Mutating a minibinder against a FaeA/PapI family regulator

The target is a FaeA/PapI family transcriptional regulator from Enterobacter, or possibly one domain of it. Its binding site spans helices and adjoining loops, mixing nonpolar, polar and charged side chains.

Target sequence: MKNDEEQALLVVLQSLASQTLRDSWVSTREVADAMDWSIYQARRHLLTLRSAGLILSRQKGKGRHNALEWRVVA

Starting binder, 79 residues: SLSPAERARLLEEELAIGREFVAEVERLRREGRHVDVGPLSRRYRRPFPESRRHRSLGRVARRNFRRLERELREEIAAQ

In silico complex, binder last:
Amino acid sequence: MKNDEEQALLVVLQSLASQTLRDSWVSTREVADAMDWSIYQARRHLLTLRSAGLILSRQKGKGRHNALEWRVVA
Amino acid sequence: SLSPAERARLLEEELAIGREFVAEVERLRREGRHVDVGPLSRRYRRPFPESRRHRSLGRVARRNFRRLERELREEIAAQ
């Protein structure tokens, strides 16, 4: 289950990245919507992939709440 | 109720429409034809009822499609 979820998340991130002509960063909310997860669940899985070196994060520098964005390394 | 793998597949099917839209814009531009991005995108964004199985997936796909529209307009305007 956990490995299946994280593998599917990686596929989703790769798919979303392939849709842009420019910057392929994806928000945590977009991930949560795509996977039908709570924001907490999405963040947990994204942090796991980040700690494994498979994705990068950056802080979106707007708004009162710092929102992380994500993209695949390769 | 959908598994993570099934969600990934359905999302990819929705996103493929966006790739078709981009490919068509690029084809028209290579032929030297004027591209009106707005009207063209509406033809691709029109619902494909069988591909909209879940509202959250639909929201993601629509957001992504609007981003493609914006990026294409910017590319065209830069020429």
């Amino acid at each position: 289950m956990k490995n299946d979820e994280e593998q599917a998340l990686l596929v989703v991130l790769q798919s979303l990245a392939s849709q842009t002509l420019r910057d392929s960063w994806v928000s945590t909310r977009e991930v949560a919507d795509a996977m039908d997860w709570s924001i907490y669940q999405a963040r947990r899985h994204l942090l796991t992939l980040r700690s494994a070196g498979l994705i990068l994060s950056r802080q979106k520098g707007k708004g009162r709440h710092n929102a992380l964005e994500w993209r695949v390394v390769a | 109720s959908l598994s993570p793998a099934e969600r990934a597949r359905l999302l990819e099917e929705e996103l493929a429409i966006g790739r078709e839209f981009v490919a068509e814009v690029e084809r028209l531009r290579r032929e030297g034809r004027h591209v009106d991005v707005g009207p063209l995108s509406r033809r691709y964004r029109r619902p494909f009822p069988e591909s909209r199985r879940h509202r959250s997936l639909g929201r993601v796909a629509r957001r992504n499609f609007r981003r493609l529209e914006r990026e294409l307009r910017e590319e065209i305007a830069a020429q």

The binder's helix 1 lies against target Val11, Val12, Ser15 and Leu16, while its helix 3 meets target Glu30, Asp33, Ala34 and the loop from Gln19 to Arg22. All structures here are predicted, and effects on binding are computed from them rather than measured. Each mutant is made from, and compared with, the best design so far, called the incumbent. Residues belong to the binder unless assigned to the target.

1. The first mutant is E12R/E14K/E50R/H54S. Glu12 in helix 1 hydrogen-bonds to target Ser15; nearby Glu14 and the loop residues Glu50 and His54 make no lasting contact. The calculation strongly favors it, and it becomes the incumbent. Arg12 only grazes target Val11 and Ser15, but Ala8 now meets target Ala8 and Val22 meets target Leu21, while Arg59 loses its salt bridge. Added positive charge may suit the site's acidic residues, though no single mutation can be credited.

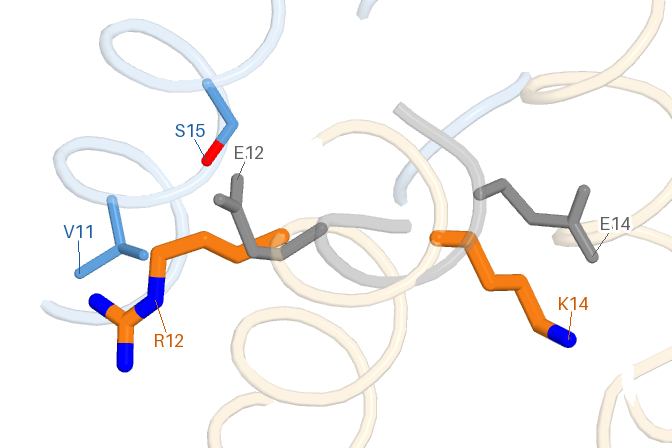
E12R and E14K with target Val11 and Ser15, showing old side chains in gray, new ones in orange and target residues in blue. These views use one predicted model apiece and draw its polar contacts as dashes; some don't hold up in repeat predictions, and the text doesn't count them.

2. R12E/K14Y/R45A/E71Q restores Glu12, changes two noncontacting residues and replaces Glu71 in helix 3, which hydrogen-bonds to target Thr20 and Leu21 and pairs with target Arg22. It is strongly disfavored. Glu12 regains its hydrogen bond, but Gln71 keeps only target Leu21. A looser hold on the loop may contribute.

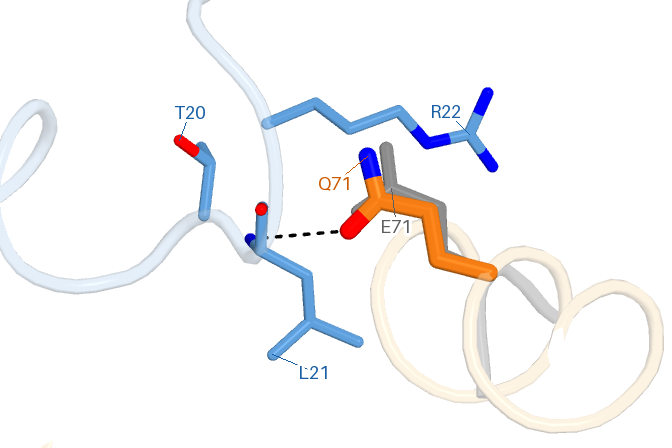
E71Q beside target Thr20, Leu21 and Arg22.

3. P4E/L15V/L72V/E75R alters both contact helices. Pro4 touches target Glu5, Leu15 covers target Ser15, Leu16 and Gln19, and Leu72 and Glu75 meet target Leu21 and Arg22, respectively. The calculation heavily disfavors the mutant and cannot place it reliably. Shorter nonpolar side chains and like charges facing each other are both plausible causes.

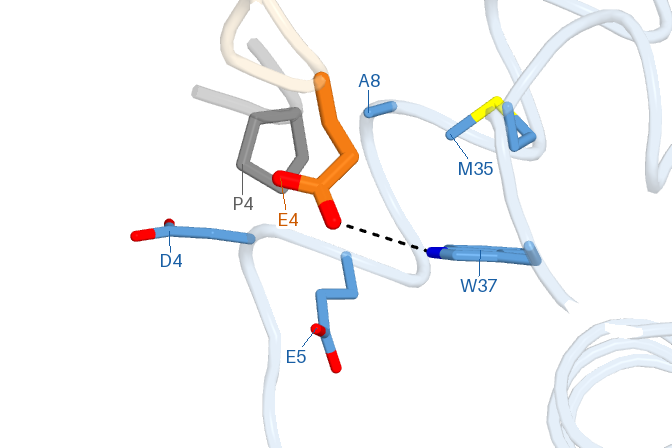
P4E with target Asp4, Glu5, Ala8 and Met35.

4. N64Q lengthens a helix 3 amide that rests against target Gln19. The calculation has no real preference, so the incumbent stays. Gln64 also reaches target Leu16, while Arg67 loses a hydrogen bond to the backbone of target Gln19; the effects may cancel.

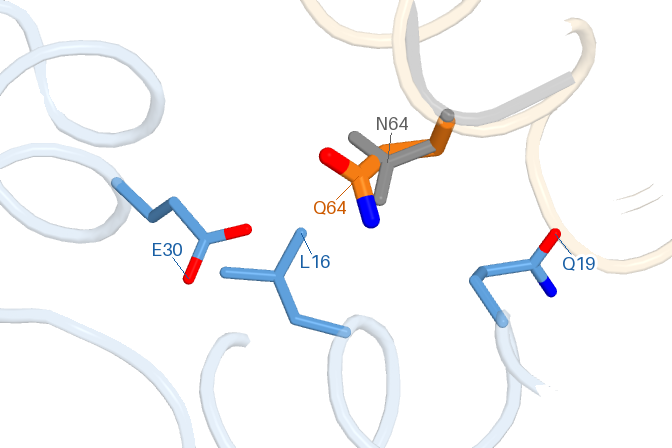
N64Q among target Leu16, Gln19 and Glu30.

5. A8W/L15N/V60K/N64H replaces Leu15 and Asn64, along with Ala8, against target Ala8 and Val11, and Val60, against target Asp33 and Ala34. The combination is sharply disfavored. No dependable complex emerges, perhaps because tryptophan crowds a small space while polar groups displace nonpolar packing.

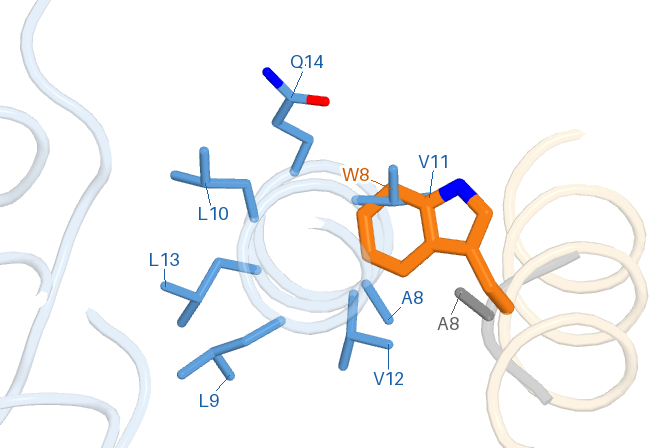
A8W overlaid on the incumbent's pose, near target Ala8, Val11 and Val12.

6. In P4S/L11P/R19N/E71F, Pro4 and Glu71 change together with two helix 1 residues, Leu11 against target Val12 and Arg19 against target Ser18. The calculation disfavors this by a wide margin. The binder's placement becomes uncertain. Proline may disrupt helix 1, and phenylalanine cannot reproduce glutamate's hydrogen bonds.

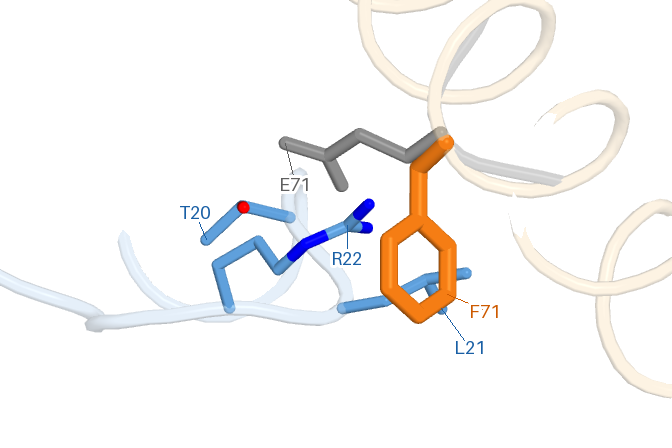
E71F overlaid on the incumbent's pose, with target Thr20, Leu21 and Arg22.

7. A5E/F48L/E71Q/E75A changes Ala5, which brushes target Ala8, the noncontacting loop residue Phe48, and two acidic partners of target Arg22. It is strongly disfavored. The binder shifts: Gln71 hydrogen-bonds to target Ser24, but both salt bridges disappear, and Pro4 and Ala8 lose their contacts. These glutamates may help position the whole binder.

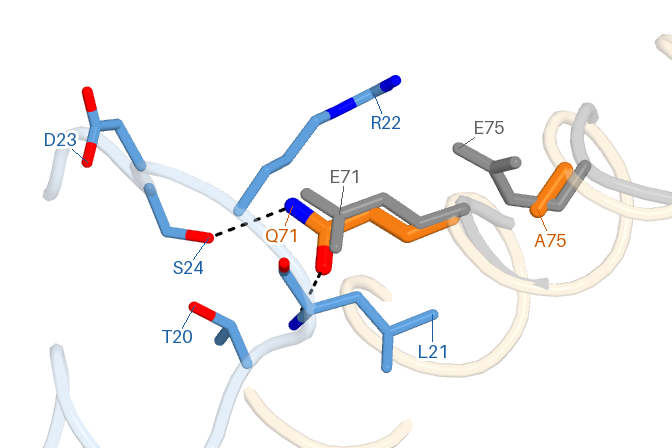
E71Q and E75A with target Thr20 through Ser24, the old binder superimposed on the new pose.

8. P4I/R63H/R67H/E74S replaces Pro4 and the helix 3 residues Arg63, Arg67 and Glu74, which pair with target Asp33, Glu30 and Arg22, respectively. This set is heavily disfavored by the calculation. It yields no trustworthy arrangement, plausibly because serine and the short, mostly neutral histidines cannot sustain those salt bridges.

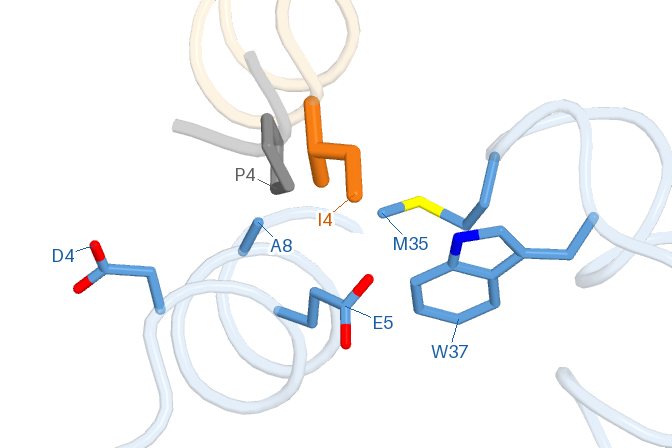
P4I near target Asp4, Glu5, Ala8 and Met35.

9. R45A trims a helix 2 arginine that has no lasting target contact. The calculation favors it, making this the new incumbent. Ala45 also stays clear of the target, so contacts do not explain the gain. By inference, mutant 2 suffers from its other mutations.

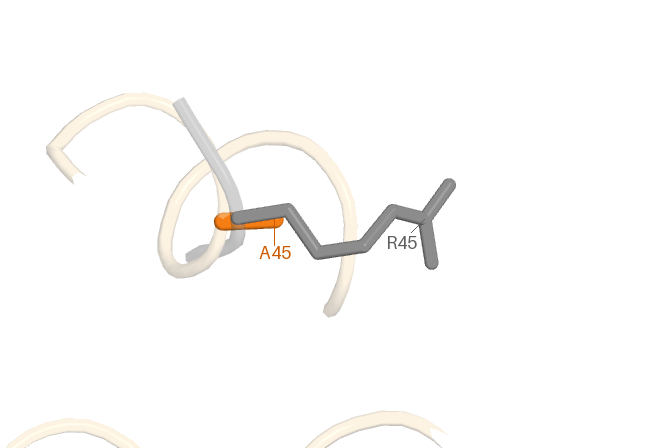
R45A, with no target residue close enough to draw.

10. L11R/L68Y/E71A/E75D changes Leu11, now against target Val12 and Ala34, Leu68 in helix 3, against target Gln19 and Thr20, and two loop-facing glutamates. The mutant is greatly disfavored. Its docking is unresolved; a charge in the nonpolar patch and lost hydrogen bonds to the loop could each contribute.

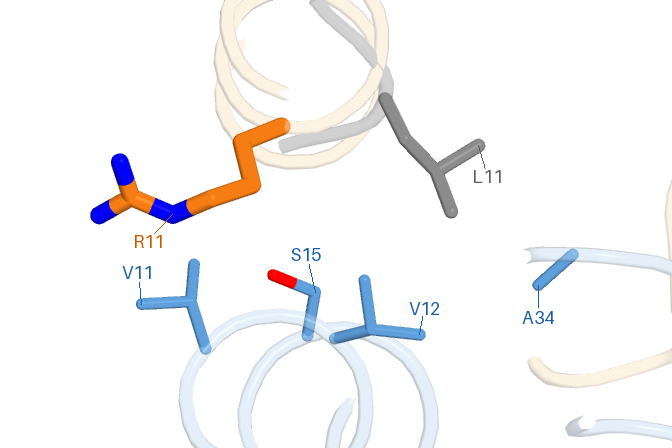
L11R overlaid on the incumbent's pose, among target Val11, Val12, Ser15 and Ala34.

11. R12M/V60T/L68E/E71M replaces Arg12, now resting on target Val11, Val60 beside target Asp33 and Ala34, and Leu68 and Glu71 along the target loop. The calculation strongly disfavors it. Thr60 and Glu68 form new hydrogen bonds, but Met71 only touches target Leu21, which Val22 and Leu72 no longer reach. The new bonds apparently cannot offset the lost loop contacts.

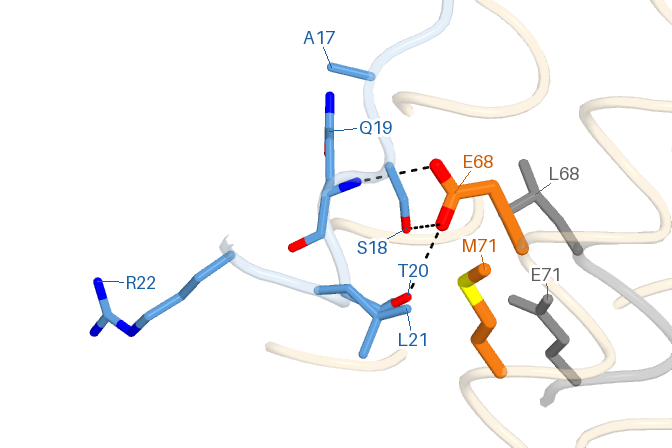
L68E and E71M along target Ala17 through Arg22.

12. L15Q changes just the helix 1 leucine lying across target Ser15, Leu16 and Gln19. It is sharply disfavored. Gln15 gives up those neighbors and hydrogen-bonds to target Ser18, which Arg19 no longer touches. Despite contacts gained elsewhere, nonpolar packing here seems worth more than a polar bond.

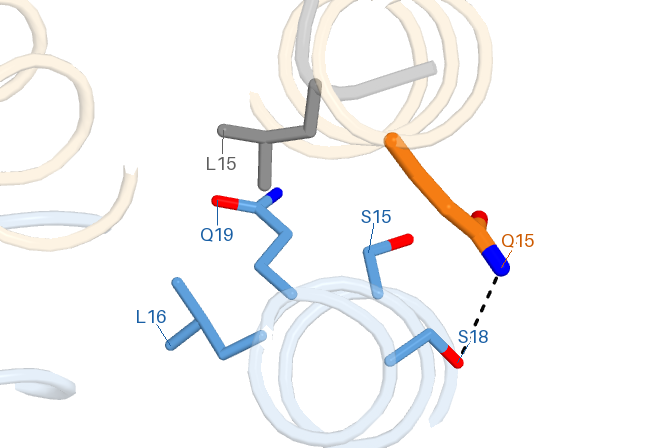
L15Q with target Ser15, Leu16, Ser18 and Gln19.

13. L11G removes the side chain that nestles against target Val12 and Ala34. The calculation disfavors this heavily and finds no reliable binding geometry. Glycine probably costs both packing and helix stability, and the same lost leucine may contribute in mutants 6 and 10.

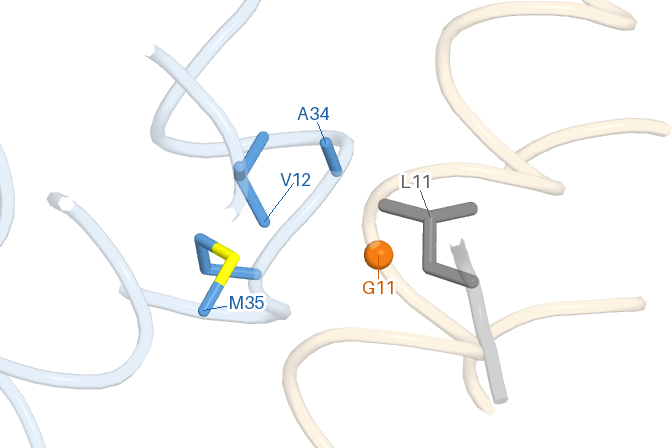
L11G beside target Val12, Ala34 and Met35.

14. P4Q/A8I/L11R/R67E alters the helix 1 face that meets target Glu5, Val11 and Val12, plus the arginine paired with target Glu30. It is disfavored by a large margin. No credible complex results. Arg11 would bring charge to a nonpolar surface, and Glu67 would probably repel target Glu30.

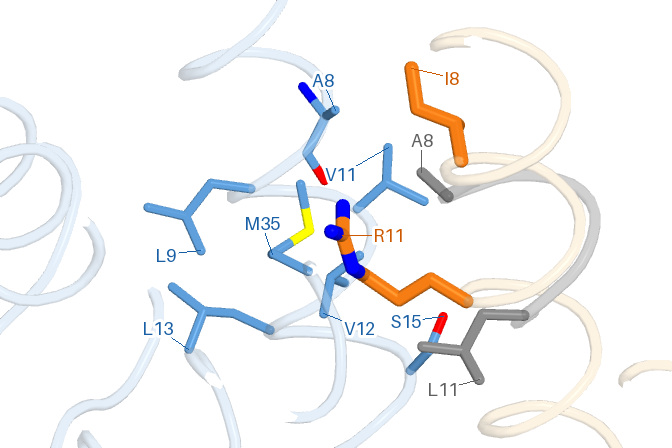
L11R and A8I overlaid on the incumbent's pose, near target Ala8, Val11, Val12 and Met35.

15. L11M/E26L/L72F/E75Q changes Leu11 at target Val12 and Ala34, Glu26 and Leu72, which respectively skim and press against target Leu21, and Glu75, paired with target Arg22. The calculation strongly disfavors the set. Placement is uncertain although positions 11 and 72 stay nonpolar, so side-chain shape, the lost charge or both may matter.

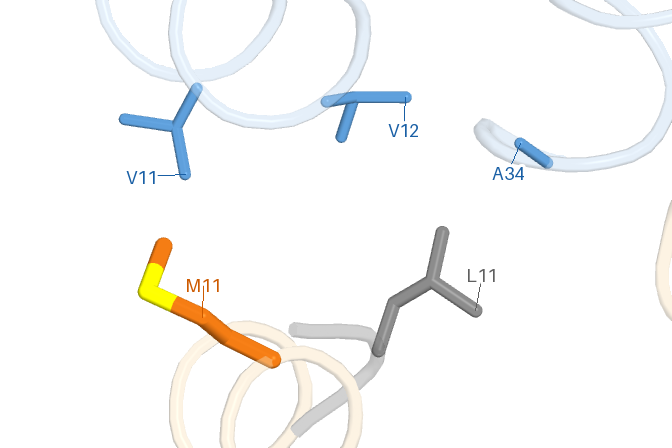
L11M overlaid on the incumbent's pose, with target Val11, Val12 and Ala34.

16. L68H replaces the leucine lying against target Gln19 and Thr20. This mutation is heavily disfavored, and the binder has no well-defined position. Polar target residues still offer carbon surfaces, which leucine probably fits better than a flat, polar ring.

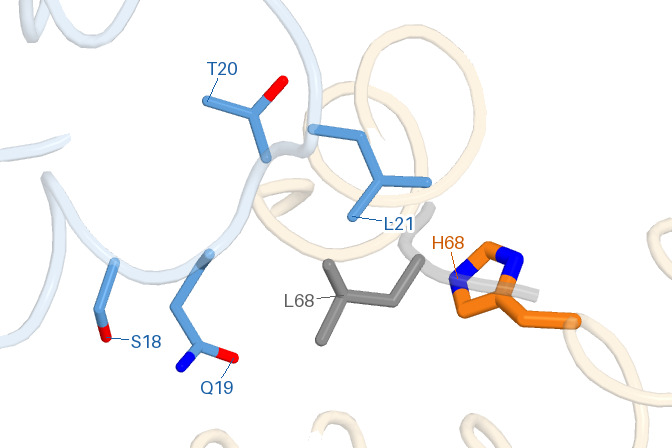
L68H overlaid on the incumbent's pose, beside target Ser18 through Leu21.

17. R12K/L15E/E71M/E75M changes Arg12 at target Val11, Leu15 at target Ser15, Leu16 and Gln19, and two glutamates bonded to the target loop. The calculation greatly disfavors it. Glu15 hydrogen-bonds to target Ser15 and Ser18 but leaves target Leu16, the methionines touch the loop without polar bonds, and Leu68 loses its contacts. As in mutant 12, hydrogen bonds seem a poor exchange for leucine packing.

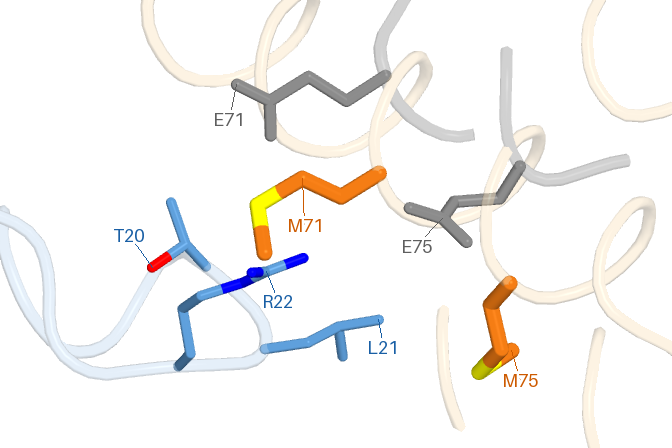
E71M and E75M with target Thr20, Leu21 and Arg22.

The best design is mutant 9, which carries E12R/E14K/R45A/E50R/H54S. The calculation strongly favors it over the start and predicts its interface with confidence.

Final sequence: SLSPAERARLLREKLAIGREFVAEVERLRREGRHVDVGPLSRRYARPFPRSRRSRSLGRVARRNFRRLERELREEIAAQ

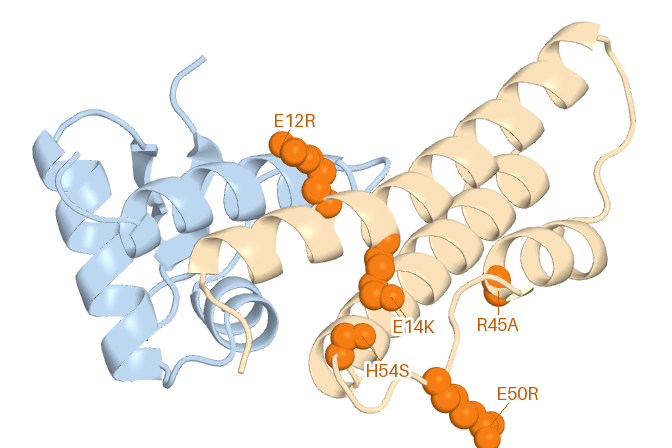
The final complex, with the target pale blue, the binder pale orange and side chains that differ from the start as orange spheres.

Against this target, the predictions favor leucine at binder positions 11, 15 and 68, covering target Val12, Ala34, Leu16, Gln19 and Thr20. Single mutations support each of these. Around them, the favored design places Arg63 and Arg67 opposite target Asp33 and Glu30, and Glu71, Glu74 and Glu75 along the target loop at Thr20 to Arg22, with compact Ala8 and Val60 and nonpolar Leu72 adding packing. Evidence for these comes only from combined mutations.

The predicted gains arise at the edge of the interface or away from it, and positive charge is no general rule, since removing Arg45 helps. Position 64 accepts either amide. The predictions argue against shrinking the central leucines or making them polar, even for new hydrogen bonds, and, less directly, against neutralizing or reversing the charges paired with the target.